The target is a DUF7716 domain-containing protein from Bacteroides.

Target sequence: MKEFGTIGDLINAYKAIPCDAYIYCSKSVIETENLENGKYLVIESEEEDGYVETEDGEVPKQAYDLGMSSLVDVETFKDILSFQYKLNPKTLYKDCIKAIEYYLSNDDFLDE

Starting nanobody, numbered sequentially along the chain: QWQLVESGGGLVQAGGSLRLSCTASGFTVSKVISGWYRQTAGNEREWVAAINTKGIRLYADSVKGRFTISRDNAKNTVYLQMNSLKPEDTAVYYCAAVYEDSRSDGEEDFYWGQGTPVTVSS

All structures and binding outcomes here are computed predictions, with no experimental measurement behind them.

Q: In the binder, N52 in CDR2 rests against the target's F83, while R103 in CDR3 has no stable contact with the target. Does a mutant with N52S and R103N lose affinity relative to the starting design?

A: Yes, predicted affinity is lost, and the starting design remains the running best. S52 still meets F83, and N103 makes no lasting contact. Elsewhere, binder S102 loses a hydrogen bond to target K86, and binder E100 comes near the like-charged target D79. These shifts may explain the loss, but neither substitution can be blamed alone.

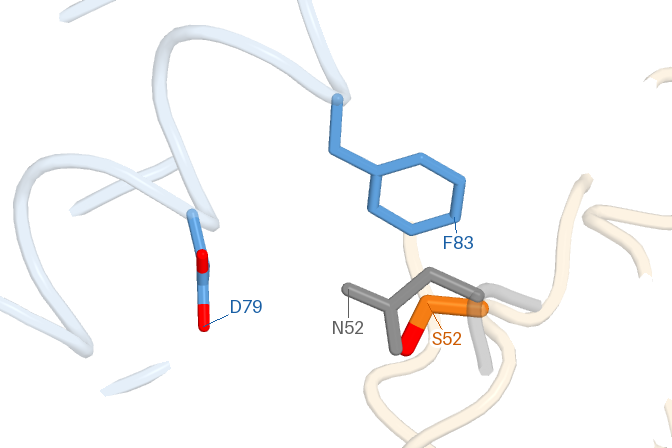
N52S is shown near target D79 and F83, with the old side chain in gray, the new one in orange and target residues in blue. These views use one predicted model apiece and draw its polar contacts as dashes; a bond that most other predictions lack is treated as absent in the text.

Q: Binder I56, in CDR2, lies against a hydrophobic patch formed by target I80, F83, Y103 and F109. How does I56L alter the interaction?

A: The predicted interaction is diminished, so I56 stays. Leucine reaches the same residues, although binder I33 loses its contact with target K86. Leucine is the same size as isoleucine but branches farther from the backbone, which suggests that this patch is sensitive to shape.

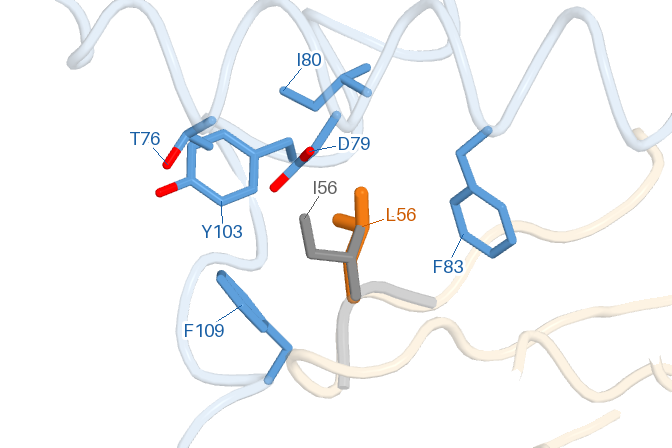
I56L is shown among target I80, F83, Y103 and F109.

Q: Binder R57, in CDR2, forms a salt bridge with target D108 and leans on target L110. How should R57G rank against the running best?

A: Below it in predicted binding, and the mutant is set aside. It cannot be placed on the target with confidence, so its contacts are unknown. Glycine removes the side chain and loosens the backbone, either of which could unsettle this loop.

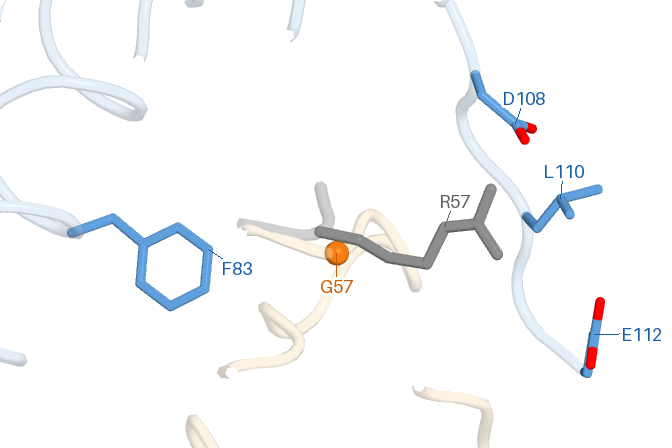
R57G is laid onto the earlier design's pose, near target F83, D108 and L110.

Q: The binder's small A50, in CDR2, sits against target F83 and L87. Would A50V bind any differently from the running best?

A: Yes, it is predicted to bind far more weakly, and A50 is retained. No reliable bound arrangement emerges. Valine is also hydrophobic, so the likely problem is space: its extra methyl groups may not fit where the proteins approach closely.

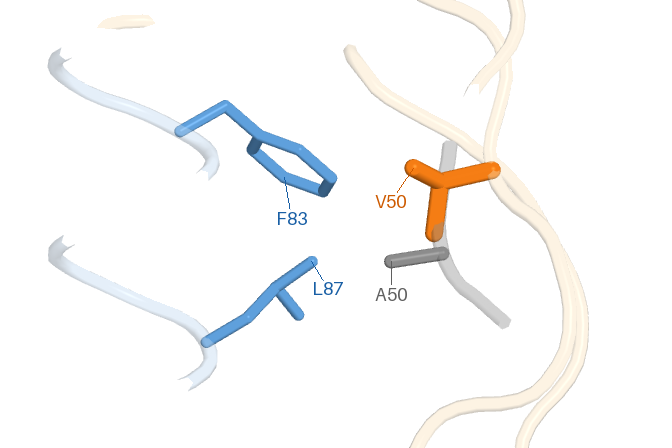
A50V is shown beside target F83 and L87.

Q: I56V shortens the binder side chain that touches target I80, F83, Y103 and F109. Does this mutant lose affinity?

A: Yes, the predicted loss is large, and the substitution is dropped. The mutant's position on the target is uncertain. Valine keeps isoleucine's branching but has one carbon fewer, so reaching fully into the patch may matter as well as shape.

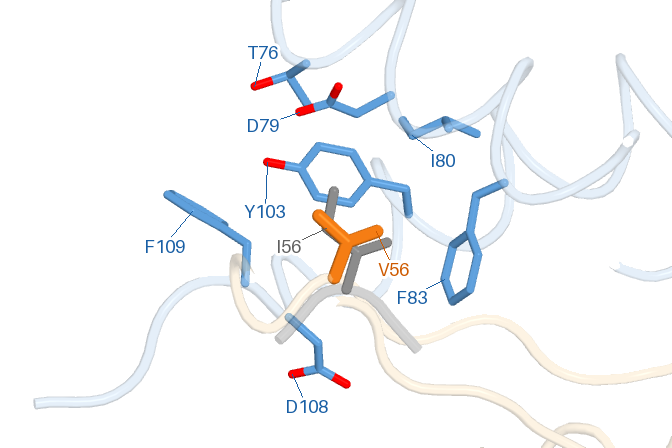
I56V is shown with target residues including I80, F83, Y103 and F109.

Q: Binder I33, in CDR1, contacts target F83 and K86, while binder G55, in CDR2, only grazes target D108, F109 and L110. How do I33P and G55A together alter the interaction?

A: The predicted interaction is greatly diminished, and neither is kept. There is no dependable model of the complex. Proline could distort the backbone at the end of CDR1, and alanine could strain a turn that needs glycine, but their effects cannot be separated here.

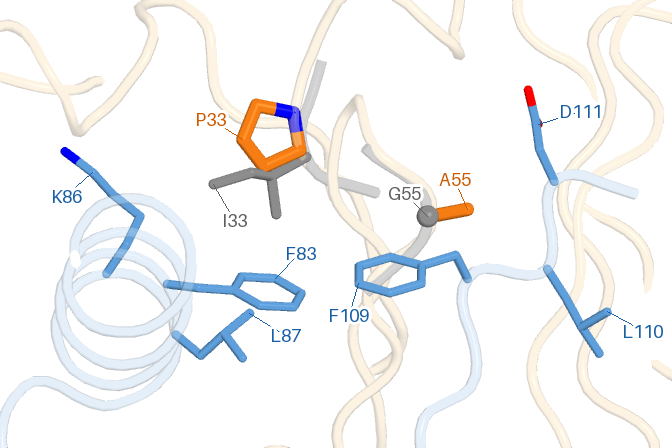
I33P and G55A are overlaid on the earlier design's pose, near target F83, K86, F109 and L110.

Q: Binder R57 pairs with target D108 and touches L110, and binder S102, in CDR3, hydrogen-bonds to target K86 through backbone and side chain. How should a mutant with R57T and S102G rank?

A: Below the running best in predicted binding, so both are left behind. T57 only brushes target F83 and Y102, G102 holds no steady contact, and binder I33 slips away from K86. Giving up polar contacts with little in return is a plausible cause, though either site could be responsible.

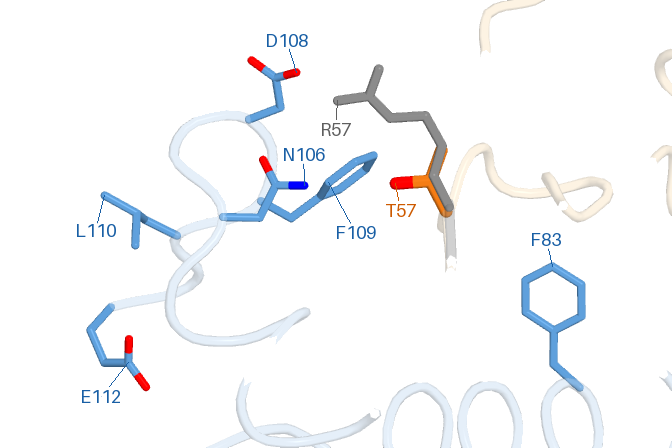
R57T is shown near target F83, D108, F109 and L110.

Q: Binder F110, in CDR3, lies against target K86. Would F110W bind any differently from the running best?

A: Yes, it is predicted to bind more strongly, and it becomes the running best. W110 makes only glancing contact with target K86 and L87, and the backbone of binder S104 loses its hydrogen bond to K86. These contacts do not explain the gain.

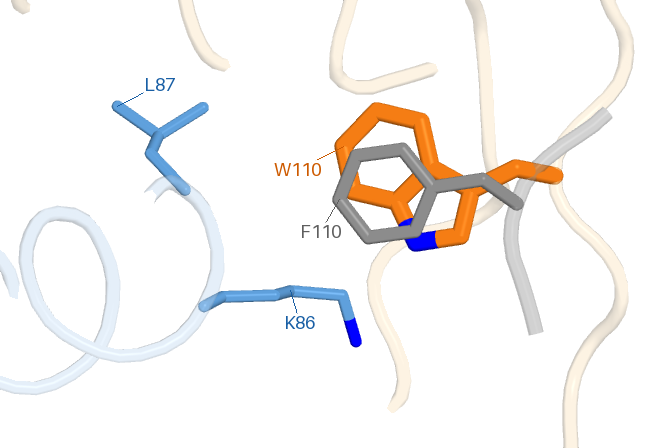
F110W is shown beside target K86 and L87.

Q: N52M puts a longer, nonpolar side chain where the binder's asparagine meets target F83. Does this mutant lose affinity?

A: Yes, predicted affinity falls sharply, and N52 stays. No trustworthy binding pose is found. Methionine might seem a natural partner for an aromatic ring, but the result suggests that this site prefers asparagine's size and polar amide.

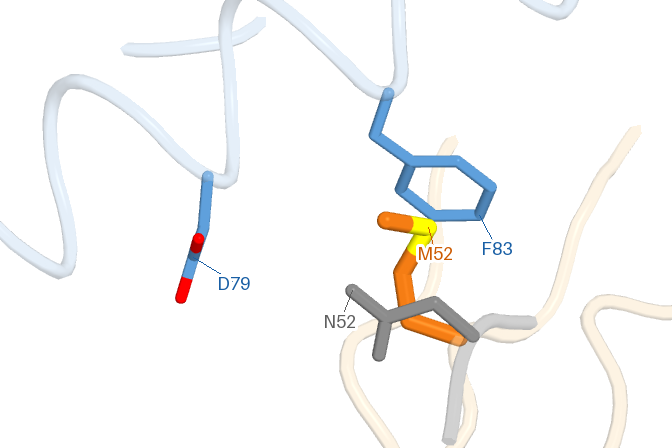
N52M is laid onto the earlier design's pose, beside target D79 and F83.

Q: In the running best, binder I56 nestles against target I80, F83 and Y103. How does I56Y alter the interaction?

A: The modelled interaction is much weaker, and the mutant is discarded. Its placement is too uncertain to assign contacts. Tyrosine's rigid ring and hydroxyl are probably too bulky for a space that accommodates isoleucine.

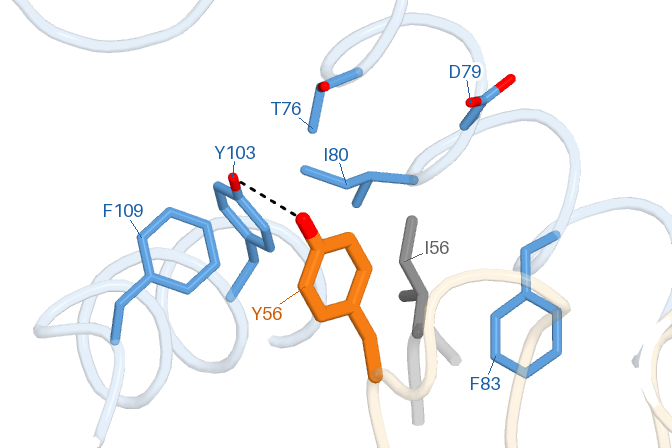
I56Y is shown among target I80, F83, Y103 and F109.

Q: Binder N52 touches target F83, and binder L58, also in CDR2, sits among target F83, Q84, L87 and A99. How should a mutant with N52F and L58R rank?

A: Far below the running best in predicted binding, and neither is carried forward. The prediction settles on no clear complex. Phenylalanine may crowd position 52, and arginine would bring a charge into largely nonpolar surroundings, so either could do the damage.

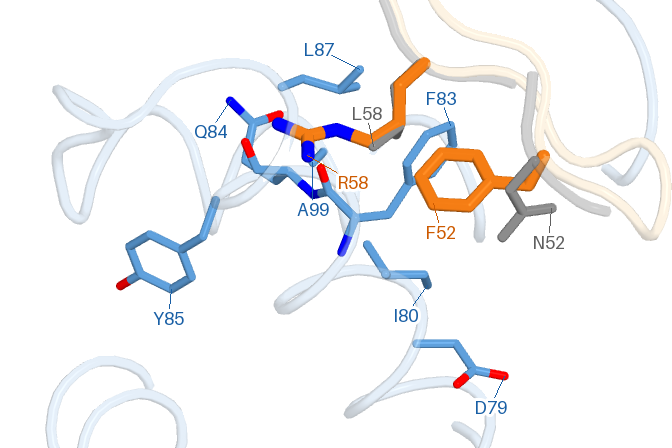
N52F and L58R are overlaid on the earlier design's pose, near target D79, F83, Q84, L87 and A99.

Q: Binder V98, in CDR3, rests against target K86. Would V98N bind any differently from the running best?

A: No, predicted binding is essentially the same, and V98 is retained. N98 still contacts K86. Binder W110 settles against target L87, while binder D61 comes near the like-charged target D95. These changes may offset each other, or the position may simply tolerate a polar residue of similar size.

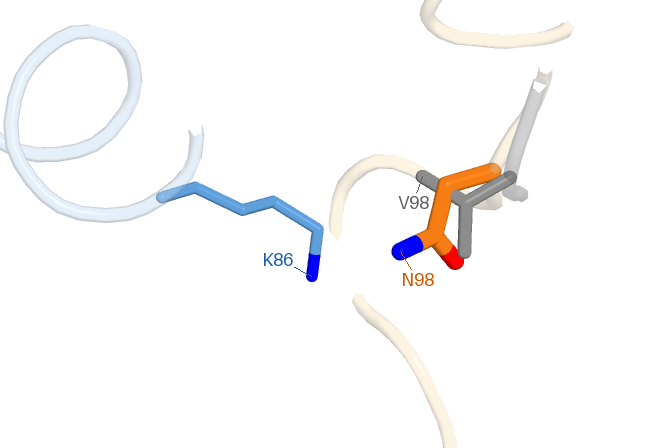
V98N is shown beside target K86.

Q: Binder L58 contacts target F83, Q84, L87 and A99, whereas binder W110 just skims target K86 and L87. Does a mutant with L58R and W110A lose affinity?

A: Yes, a great deal of predicted affinity is lost, and the running best stands. No reliable contacts can be read. Both mutants containing L58R fare very poorly, which casts suspicion on burying arginine, but neither tests it alone, and removing the tryptophan ring may contribute.

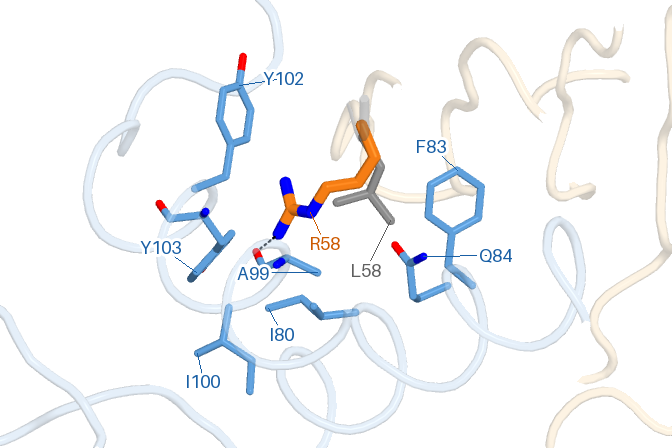
L58R is shown with target residues including F83, Q84, A99 and Y102.

Q: I56S places a small polar residue where the binder's isoleucine meets target I80, F83 and Y103. How does it alter the interaction?

A: The predicted interaction is severely diminished, so I56 stays. The mutant has no well-defined place on the target. Serine probably leaves the hydrophobic patch poorly covered. Together with leucine, valine and tyrosine, it points to a need for isoleucine's particular size and shape.

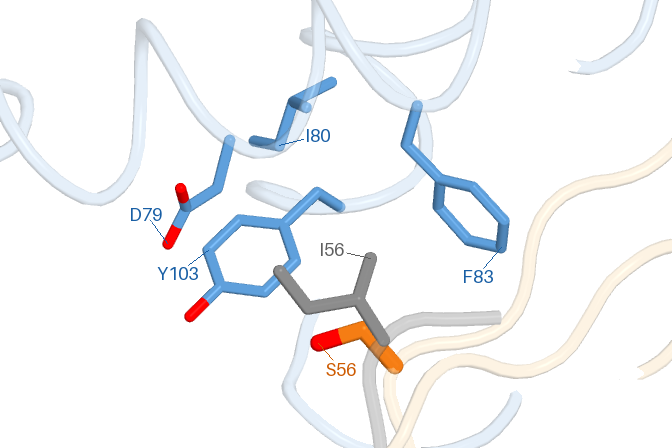
I56S is laid onto the earlier design's pose, near target D79, I80, F83 and Y103.

Q: L58G removes the binder side chain lying among target F83, Q84, L87 and A99. How should this mutant rank against the running best?

A: Far below it in predicted binding, and L58 is kept. No convincing complex is obtained. This single substitution shows that position 58 matters in its own right, probably because leucine fills a hydrophobic space, though glycine's flexibility may add to the loss.

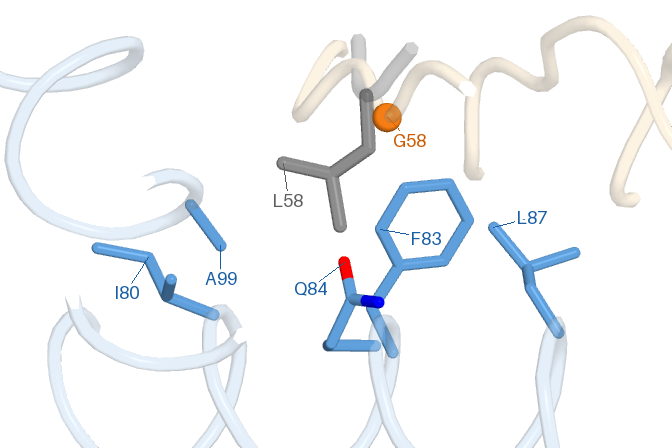
L58G is shown among target I80, F83, Q84, L87 and A99.

Q: In CDR2, binder K54 forms salt bridges with target E75 and D79 and lies against the latter, while binder R57 pairs with target D108. Would K54N with R57H bind any differently?

A: Yes, stronger binding is predicted, and both join F110W in the running best. Those salt bridges disappear. N54 hydrogen-bonds to D79, and H57 lightly touches target F83, Y102 and F109. D79 also gains a hydrogen bond from binder N52 and contact with binder I56, although the binder's like-charged E100 comes close to it. A closer fit around D79 may outweigh the salt bridges, which are often worth little when exposed to water. Neither substitution can be credited alone.

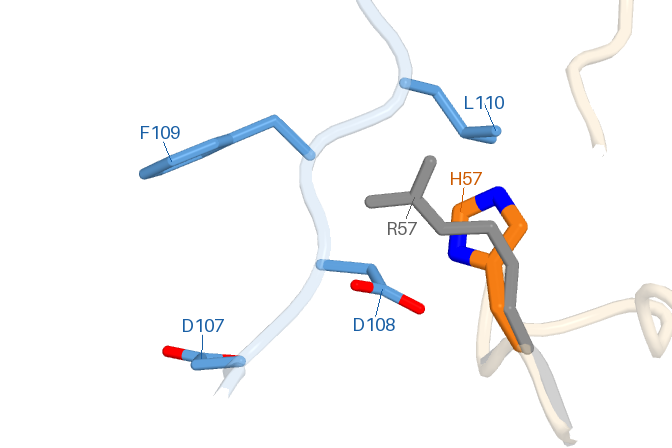
R57H is shown near target D107, D108, F109 and L110.

Q: Binder I51, in CDR2, has only marginal contact with target F83. Does the I51W mutant lose affinity?

A: No, it gains predicted affinity and becomes the running best. W51 itself still hardly reaches F83, but binder H57 now rests against target Y102 and hydrogen-bonds to it. The benefit may be indirect, with the larger side chain supporting CDR2 in a shape that positions H57 better.

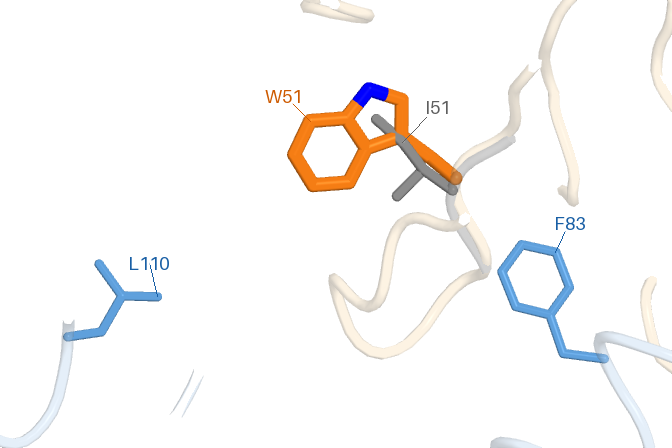
I51W is shown with target F83 and L110.

Q: Binder R103, in CDR3, just grazes target K86 in the running best. How does R103H alter the interaction?

A: It leaves the predicted interaction about the same, and R103 stays. H103 makes no persistent contact with the target. The position seems peripheral, with little to lose from this exchange.

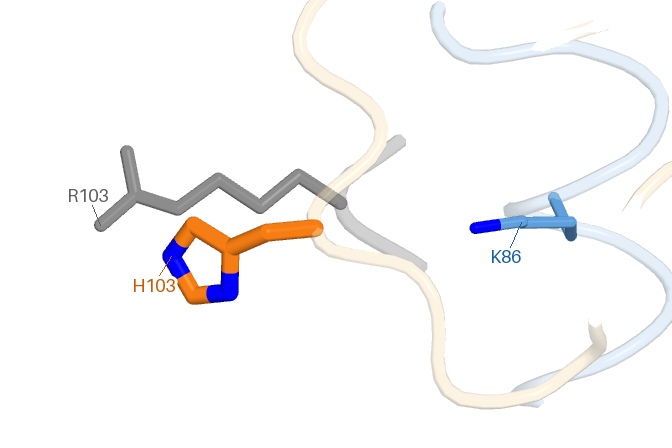
R103H is shown near target K86.

The best design overall carries I51W, K54N, R57H and F110W. Its predicted binding ranks far above that of the starting design, and its interface is modelled with confidence.

Final sequence: QWQLVESGGGLVQAGGSLRLSCTASGFTVSKVISGWYRQTAGNEREWVAAWNTNGIHLYADSVKGRFTISRDNAKNTVYLQMNSLKPEDTAVYYCAAVYEDSRSDGEEDWYWGQGTPVTVSS

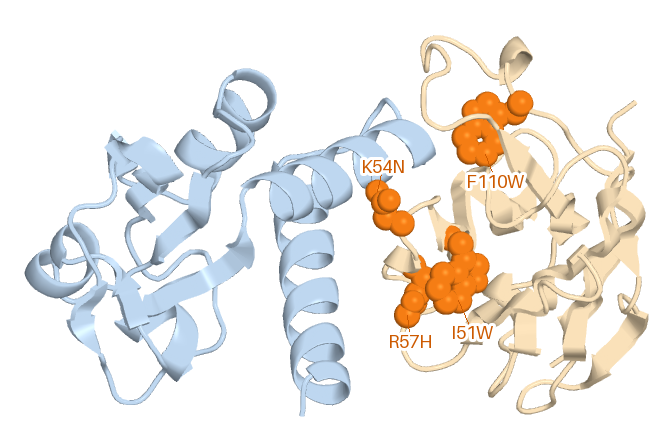
The whole final complex is shown with the target in pale blue, the binder in pale orange and the side chains that differ from the start as orange spheres.

The predictions favor a binder that fits closely around the target's helical surface at F83 and L87, mainly through CDR2. They call for a small alanine at binder position 50, isoleucine at 56 against target F83 and Y103, and leucine at 58 among target F83, Q84, L87 and A99. Binder I33 and W47 extend this hydrophobic contact.

Around that core, the favored design offers asparagines at 52 and 54 to target D79, and histidine at 57 to target Y102, although N54 and H57 are tested only as a pair. Tryptophan is preferred at binder positions 51 and 110, apparently indirectly at 51 and for unclear reasons at 110. The binder's V98, S102 and W110 meet target K86. Its framework adds salt bridges from E44 to target K90 and from D61 to target K98, plus a hydrogen bond from Y37 to the backbone of target L87, though no mutant tests these.

The binder tolerates V98N and R103H with little predicted change, but its core appears much less forgiving. The predictions favor avoiding extra bulk at 50, serine or large nonpolar residues at 52, any change of size or branching at 56, glycine at 57 or 58, and probably a buried charge at 58.